Side-chain edits to a minibinder against an Arthrobacter DUF6176 family protein

The site on this DUF6176 family protein, from an unclassified Arthrobacter, mixes nonpolar side chains with prolines, glycines and polar groups, spread over strands, loops and helices. A binder has to cover the nonpolar surface while leaving the polar groups, including those of the backbone, with hydrogen-bond partners.

Target sequence: MECITWFVPILPGKLDEWKALIEEINGPGKEEYRRSHERLGLTREVASHMQTPQGDFVAMYQEAEDLAKAFHGLAASNDPYDVWLKEKLQEVHGITAEMLQGPLPASLLFDVTTSTSGAADRPAARPAVL

Starting minibinder, 69 residues: SLEDLVKNDLSWSELYTLAYLLRAKEKYKKMSPEEKKKKIKEVVEYLKRNDKKGKSKKMWKIFRKLFGN

All structures and outcomes here are computed from models of the interface, not measured.

In the starting design, the binder's first helix makes most of the contact. Its W12 lies against target W6, F71, I95, M99, L100 and P105 and hydrogen bonds to the backbone of target P103. Binder L15, Y16 and A19 gather around target P9, while binder L22 and R23 reach the target loops containing P12 and Q54. Just before the helix, binder L10 touches target M99. Each design is made from, and compared with, the best one so far, called the reference. Edits always refer to binder positions.

Should L22M be adopted, the target is predicted to be held about as tightly as by the starting design. Leucine rests on target P12, and methionine keeps that contact while also reaching L11. The added reach brings no evident benefit, so the reference is unchanged.

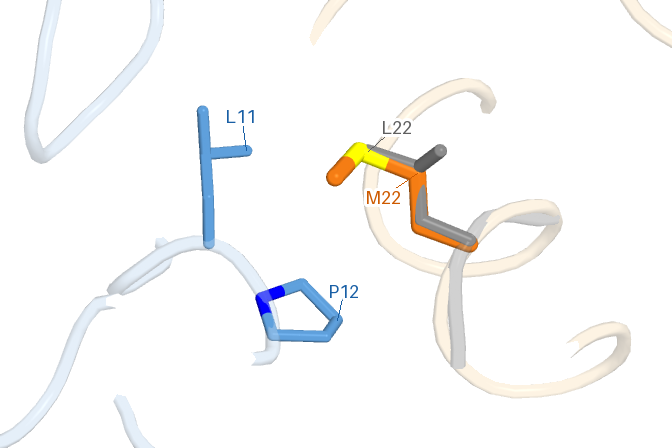
L22M beside target L11 and P12, with the old side chain in gray, the new one in orange and target residues in blue. In every panel, a dashed line is a polar contact in that particular model; the text counts only contacts that most of the models share.

Judged against the reference, R23T confers essentially no change in predicted binding. Arginine hydrogen bonds to the backbone of target P53 and lies along Q54 and G55. Threonine touches target Q54 and bonds to its backbone, while binder K27 takes over the bond to P53 and binder V6 meets target G94. These exchanges may cancel out, and the edit is not kept.

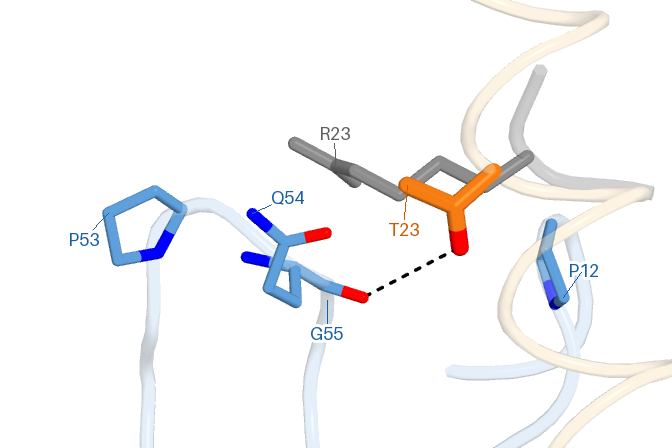
R23T with target P12, P53, Q54 and G55.

For the L10Y/Y16W design, modelled binding is weaker than that of the reference. Originally, binder L10 touches target M99, and binder Y16 covers target F7 and P9 while hydrogen bonding to the F7 backbone. The variant cannot be placed reliably on the target. Tryptophan adds bulk and lacks the tyrosine hydroxyl, but either edit could be responsible.

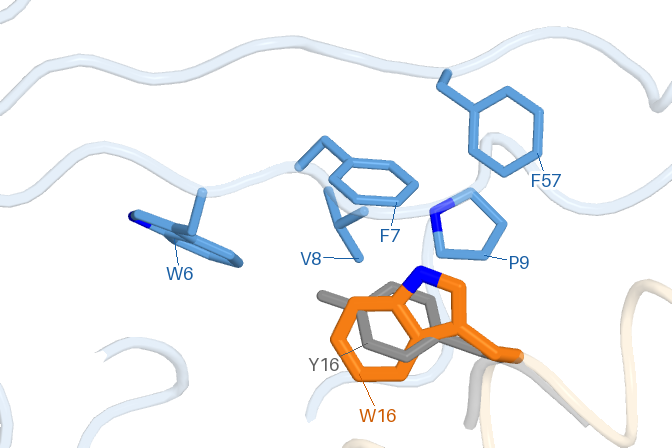
Y16W with target W6, F7, V8, P9 and F57.

With L10V/W12L in place, the target is expected to be held far more weakly. No dependable bound arrangement emerges. Leucine has neither the broad ring that binder W12 sets among the target's nonpolar residues nor a side-chain donor for the P103 backbone. That is a plausible cause, although valine may also fall short of target M99.

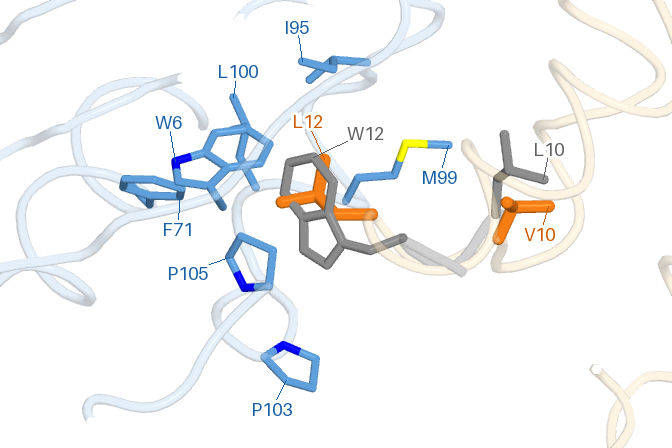
W12L and L10V among target W6, F71, I95, M99, L100, P103 and P105.

Relative to the reference, D9S/R23S leaves computed binding about the same. Binder S9 sits against target E98, which aspartate only grazes. Binder S23 gives up arginine's packing but bonds to the backbone of target Q54, and binder K27 again picks up target P53. The arginine thus appears dispensable, though neither edit is carried forward.

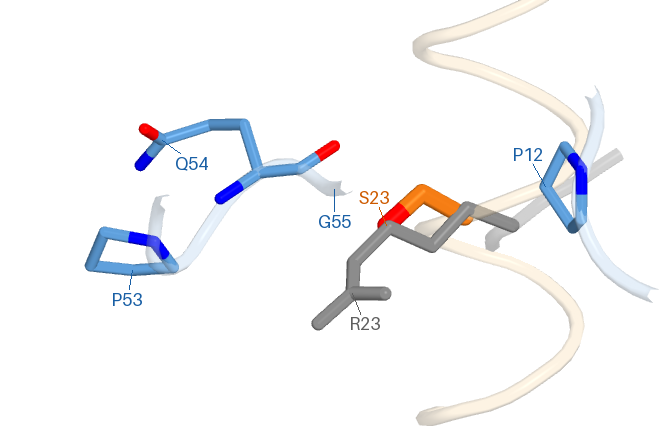
R23S near target P12, P53, Q54 and G55.

The Y16N/R23M design has weaker predicted binding than the reference. Its position on the target is uncertain, so new contacts cannot be assigned. Asparagine is probably too short to reproduce tyrosine's contacts with target F7 and P9, but this design alone cannot separate that loss from the replacement of arginine.

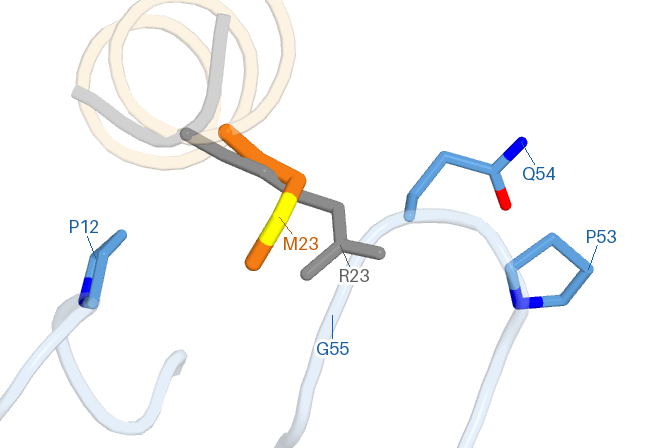
R23M with target P12, P53, Q54 and G55.

If L15Q is adopted, the predicted hold on the target weakens. Leucine lies against target P9, G94 and M99, whereas the glutamine variant yields no trustworthy complex. An amide is costly to remove from water and presumably suits this largely nonpolar patch poorly. The starting design remains the reference.

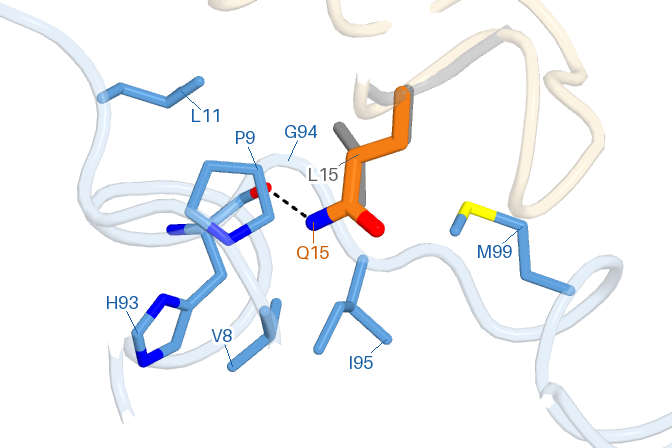
L15Q amid target residues including P9, H93, G94, I95 and M99.

Judged against the reference, N8P/R23M confers improved predicted binding. Proline settles against target E98, which asparagine scarcely reaches, and may also stiffen the binder loop. Methionine retains contact with target Q54 and G55 and adds P12 and F57, surfaces suited to a flexible nonpolar chain. Binder K27 supplies the bond to target P53 that arginine gives up. Binder V6 and E26 gain contact with target G94 and P12, respectively, while binder L15 loses target P9. The credit cannot be divided, and both edits enter the new reference.

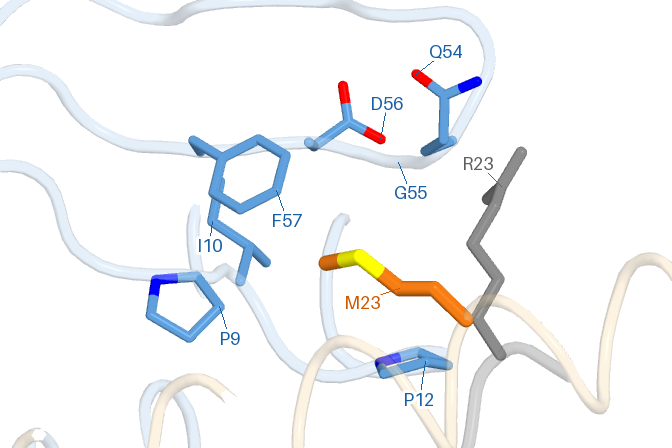
R23M with target residues including P9, P12, Q54, G55 and F57.

For L10I/A19E, computed binding is weaker than that of this new reference. Binder L10 now only brushes target M99, and binder A19 rests on target P9. The variant has no well-defined placement. Glutamate may bring unwelcome size and charge against the proline, though a contribution from isoleucine cannot be excluded.

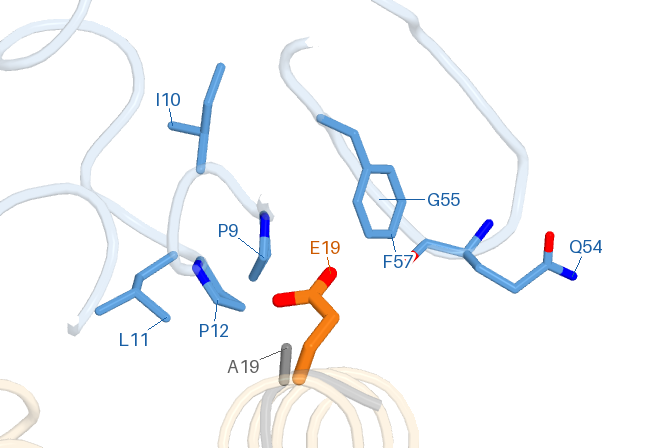
A19E facing target P9, I10, L11, P12, Q54, G55 and F57.

Should Y16F/E26Y be adopted, the target is expected to be held far more weakly. Phenylalanine lacks the hydroxyl available to binder Y16 for bonding to the backbone of target F7, and the other edit puts a large ring where binder E26 meets target P12. Either could be disruptive, and the modelled complex is too uncertain to distinguish them.

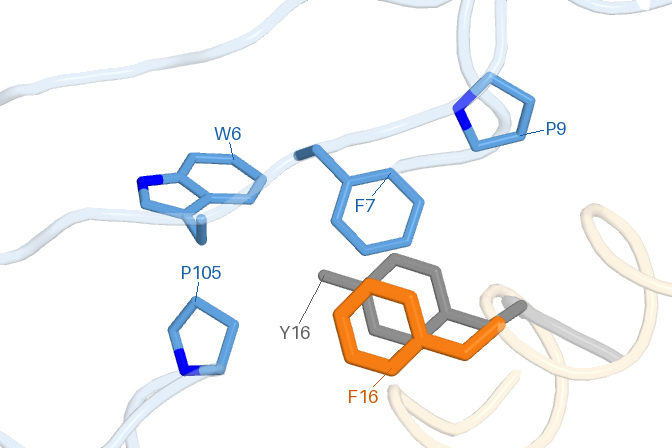
Y16F beside target W6, F7, P9 and P105.

Compared with the reference, W12I confers greatly diminished predicted binding. Tryptophan spans target W6, I95, M99, L100 and P105 and bonds to the P103 backbone, while the isoleucine variant finds no reliable fit. This single edit agrees with the earlier design containing W12L and suggests that hydrophobicity cannot stand in for the indole's shape and donor group.

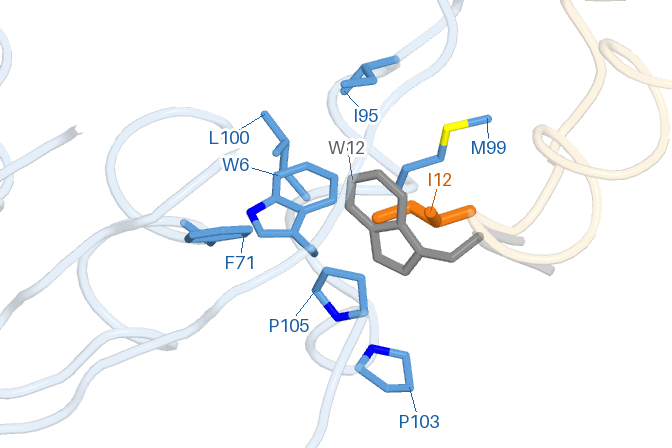
W12I among target W6, F71, I95, M99, L100, P103 and P105.

The P8S/L22F design shows far weaker modelled binding than the reference. It replaces the proline next to target E98 and the leucine on target P12, and its own contacts are unresolved. Serine may loosen the binder loop, or the rigid phenyl ring may fit badly where flexible methionine was tolerated.

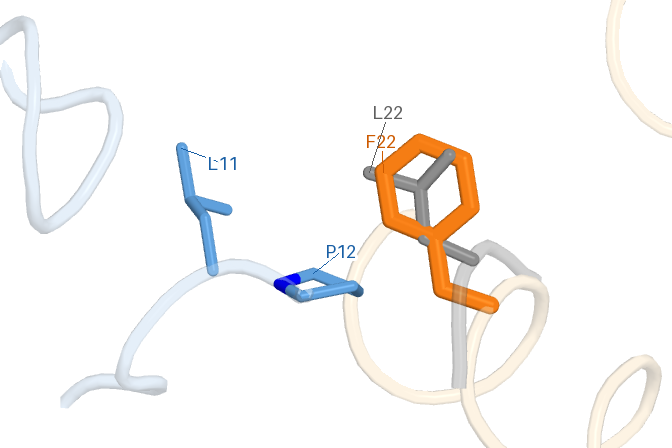
L22F next to target L11 and P12.

With A19M adopted, the predicted hold on the target is far weaker. Alanine meets target P9 with only a methyl group, and the methionine variant cannot be positioned with confidence. Since methionine is uncharged, limited room between helix and target is the simplest inference, and it also fits the design containing A19E.

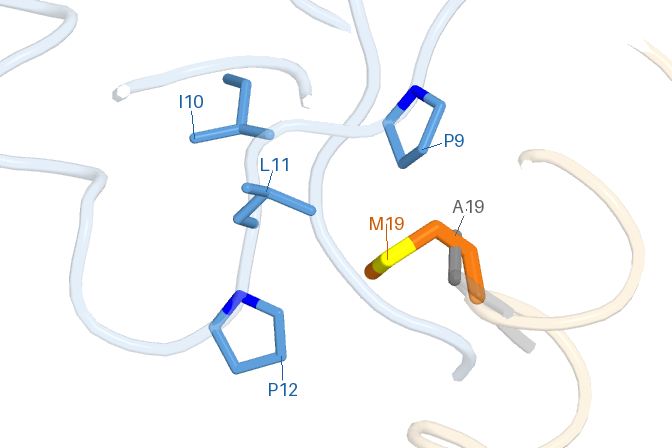
A19M with target P9, I10, L11 and P12.

Judged against the reference, Y16Q confers diminished computed binding. Glutamine preserves both the contact with target F7 and the hydrogen bond to its backbone, but no longer covers P9. Binder E26 also loses target P12. The hydrogen bond alone therefore seems insufficient, and tyrosine probably serves by combining it with a ring against the proline.

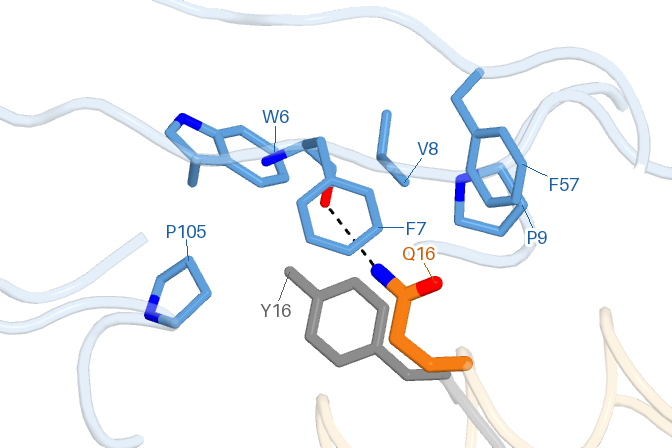
Y16Q with target W6, F7, V8, P9, F57 and P105.

For the L15I design, predicted binding is far weaker than that of the reference. Leucine contacts target G94 and M99, and no credible arrangement is obtained with its isomer. The contacts do not explain so large an effect, although branching next to the backbone could disturb the helix or its fit.

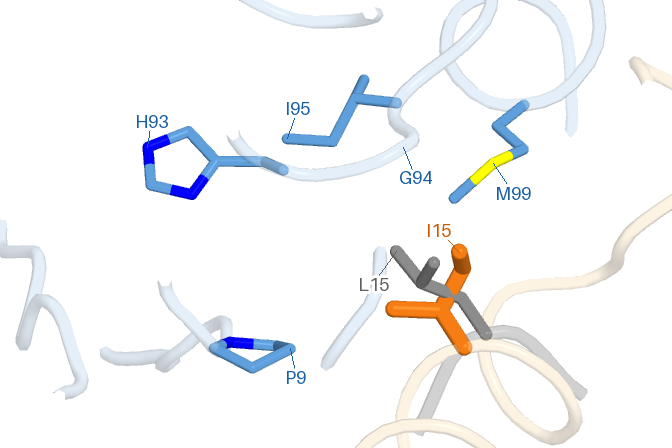
L15I near target P9, H93, G94, I95 and M99.

Should A19I be adopted, the target is predicted to be held far more weakly. A branched side chain replaces the methyl group on target P9, and the bound geometry is again uncertain. Glutamate, methionine and isoleucine differ chemically but are all larger than alanine, which supports crowding as the explanation. The N8P/R23M design remains the reference.

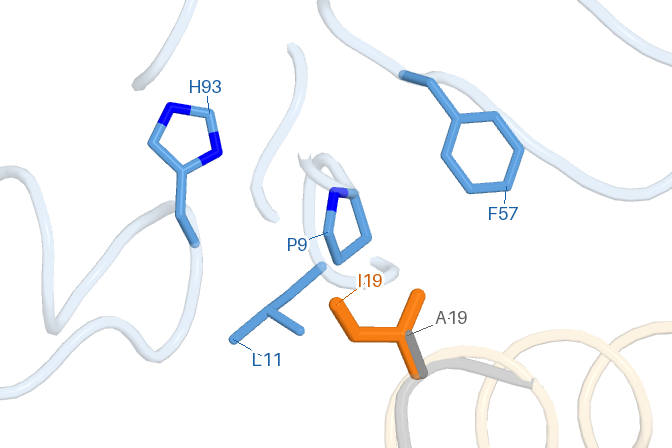
A19I, with the variant laid onto the earlier design's pose, beside target P9, L11, F57 and H93.

Relative to the reference, V6I confers improved modelled binding. Both side chains lie against target G94 from the binder loop, so no new partner accounts for the gain. The extra carbon may simply cover the glycine more fully. The edit joins N8P/R23M in the reference.

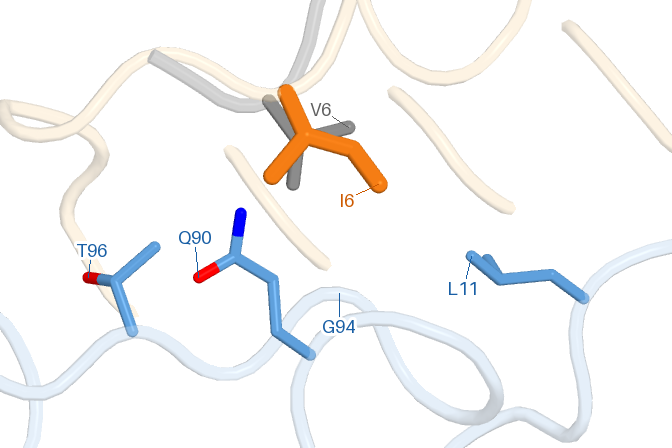
V6I with target L11, Q90, G94 and T96.

The L10M/L15W design has stronger predicted binding than the updated reference. Methionine rests against target M99, which binder L10 only skims. Where binder L15 touches target G94 and M99, tryptophan spreads over W6, V8, P9, I95 and M99 and hydrogen bonds to the H93 backbone. Binder P8 lies against target E98 and gains a backbone hydrogen bond to target T96, and binder M23 reaches target P9. The indole appears well matched to a nonpolar patch edged by backbone, but neither edit is tested alone. Both are kept.

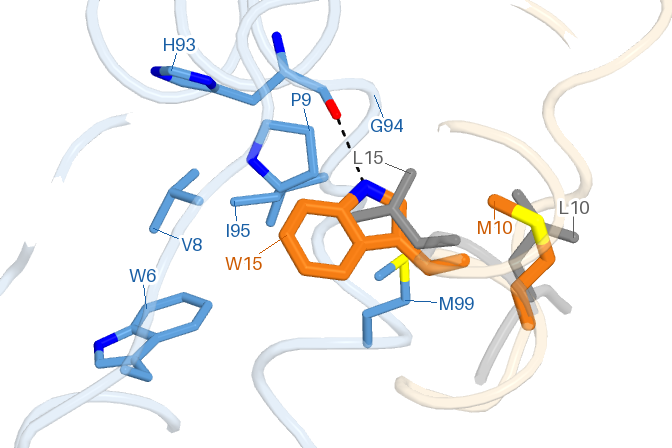
L15W and L10M among target W6, V8, P9, H93, G94, I95 and M99.

The best design overall is V6I/N8P/L10M/L15W/R23M. It is predicted to bind far better than the starting design, and its interface is modelled with confidence.

Final sequence: SLEDLIKPDMSWSEWYTLAYLLMAKEKYKKMSPEEKKKKIKEVVEYLKRNDKKGKSKKMWKIFRKLFGN

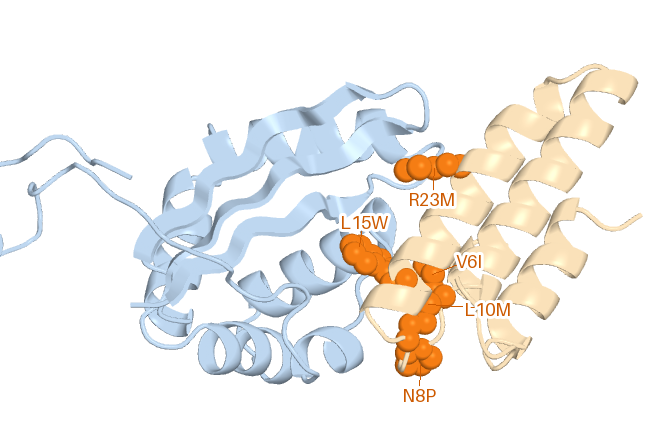
The whole final complex, with the target in pale blue, the binder in pale orange and side chains that differ from the start as orange spheres.

For this target, the predictions favor a helix whose aromatic side chains both cover nonpolar surface and hydrogen bond to backbone. Binder W12 bonds to target P103, binder W15 to target H93 and binder Y16 to target F7, and together their rings cover the surface around target W6, P9, I95 and M99. Binder position 19 is best left as alanine, close against target P9.

Around this core, the predictions favor nonpolar residues in the binder loop: isoleucine at 6 against target G94, proline at 8 against target E98 and methionine at 10 against target M99. Methionine at binder position 23 reaches target P12 and F57, with binder K27 bonding to the backbone of target P53. Support for binder P8, M10, W15 and M23 comes only from paired edits. This end of the helix has some latitude, accepting methionine at 22 and small polar residues at 23 without predicted gain. The changes to avoid in the binder are an aliphatic replacement for W12, glutamine or isoleucine at 15, loss of the tyrosine at 16 and added bulk at 19.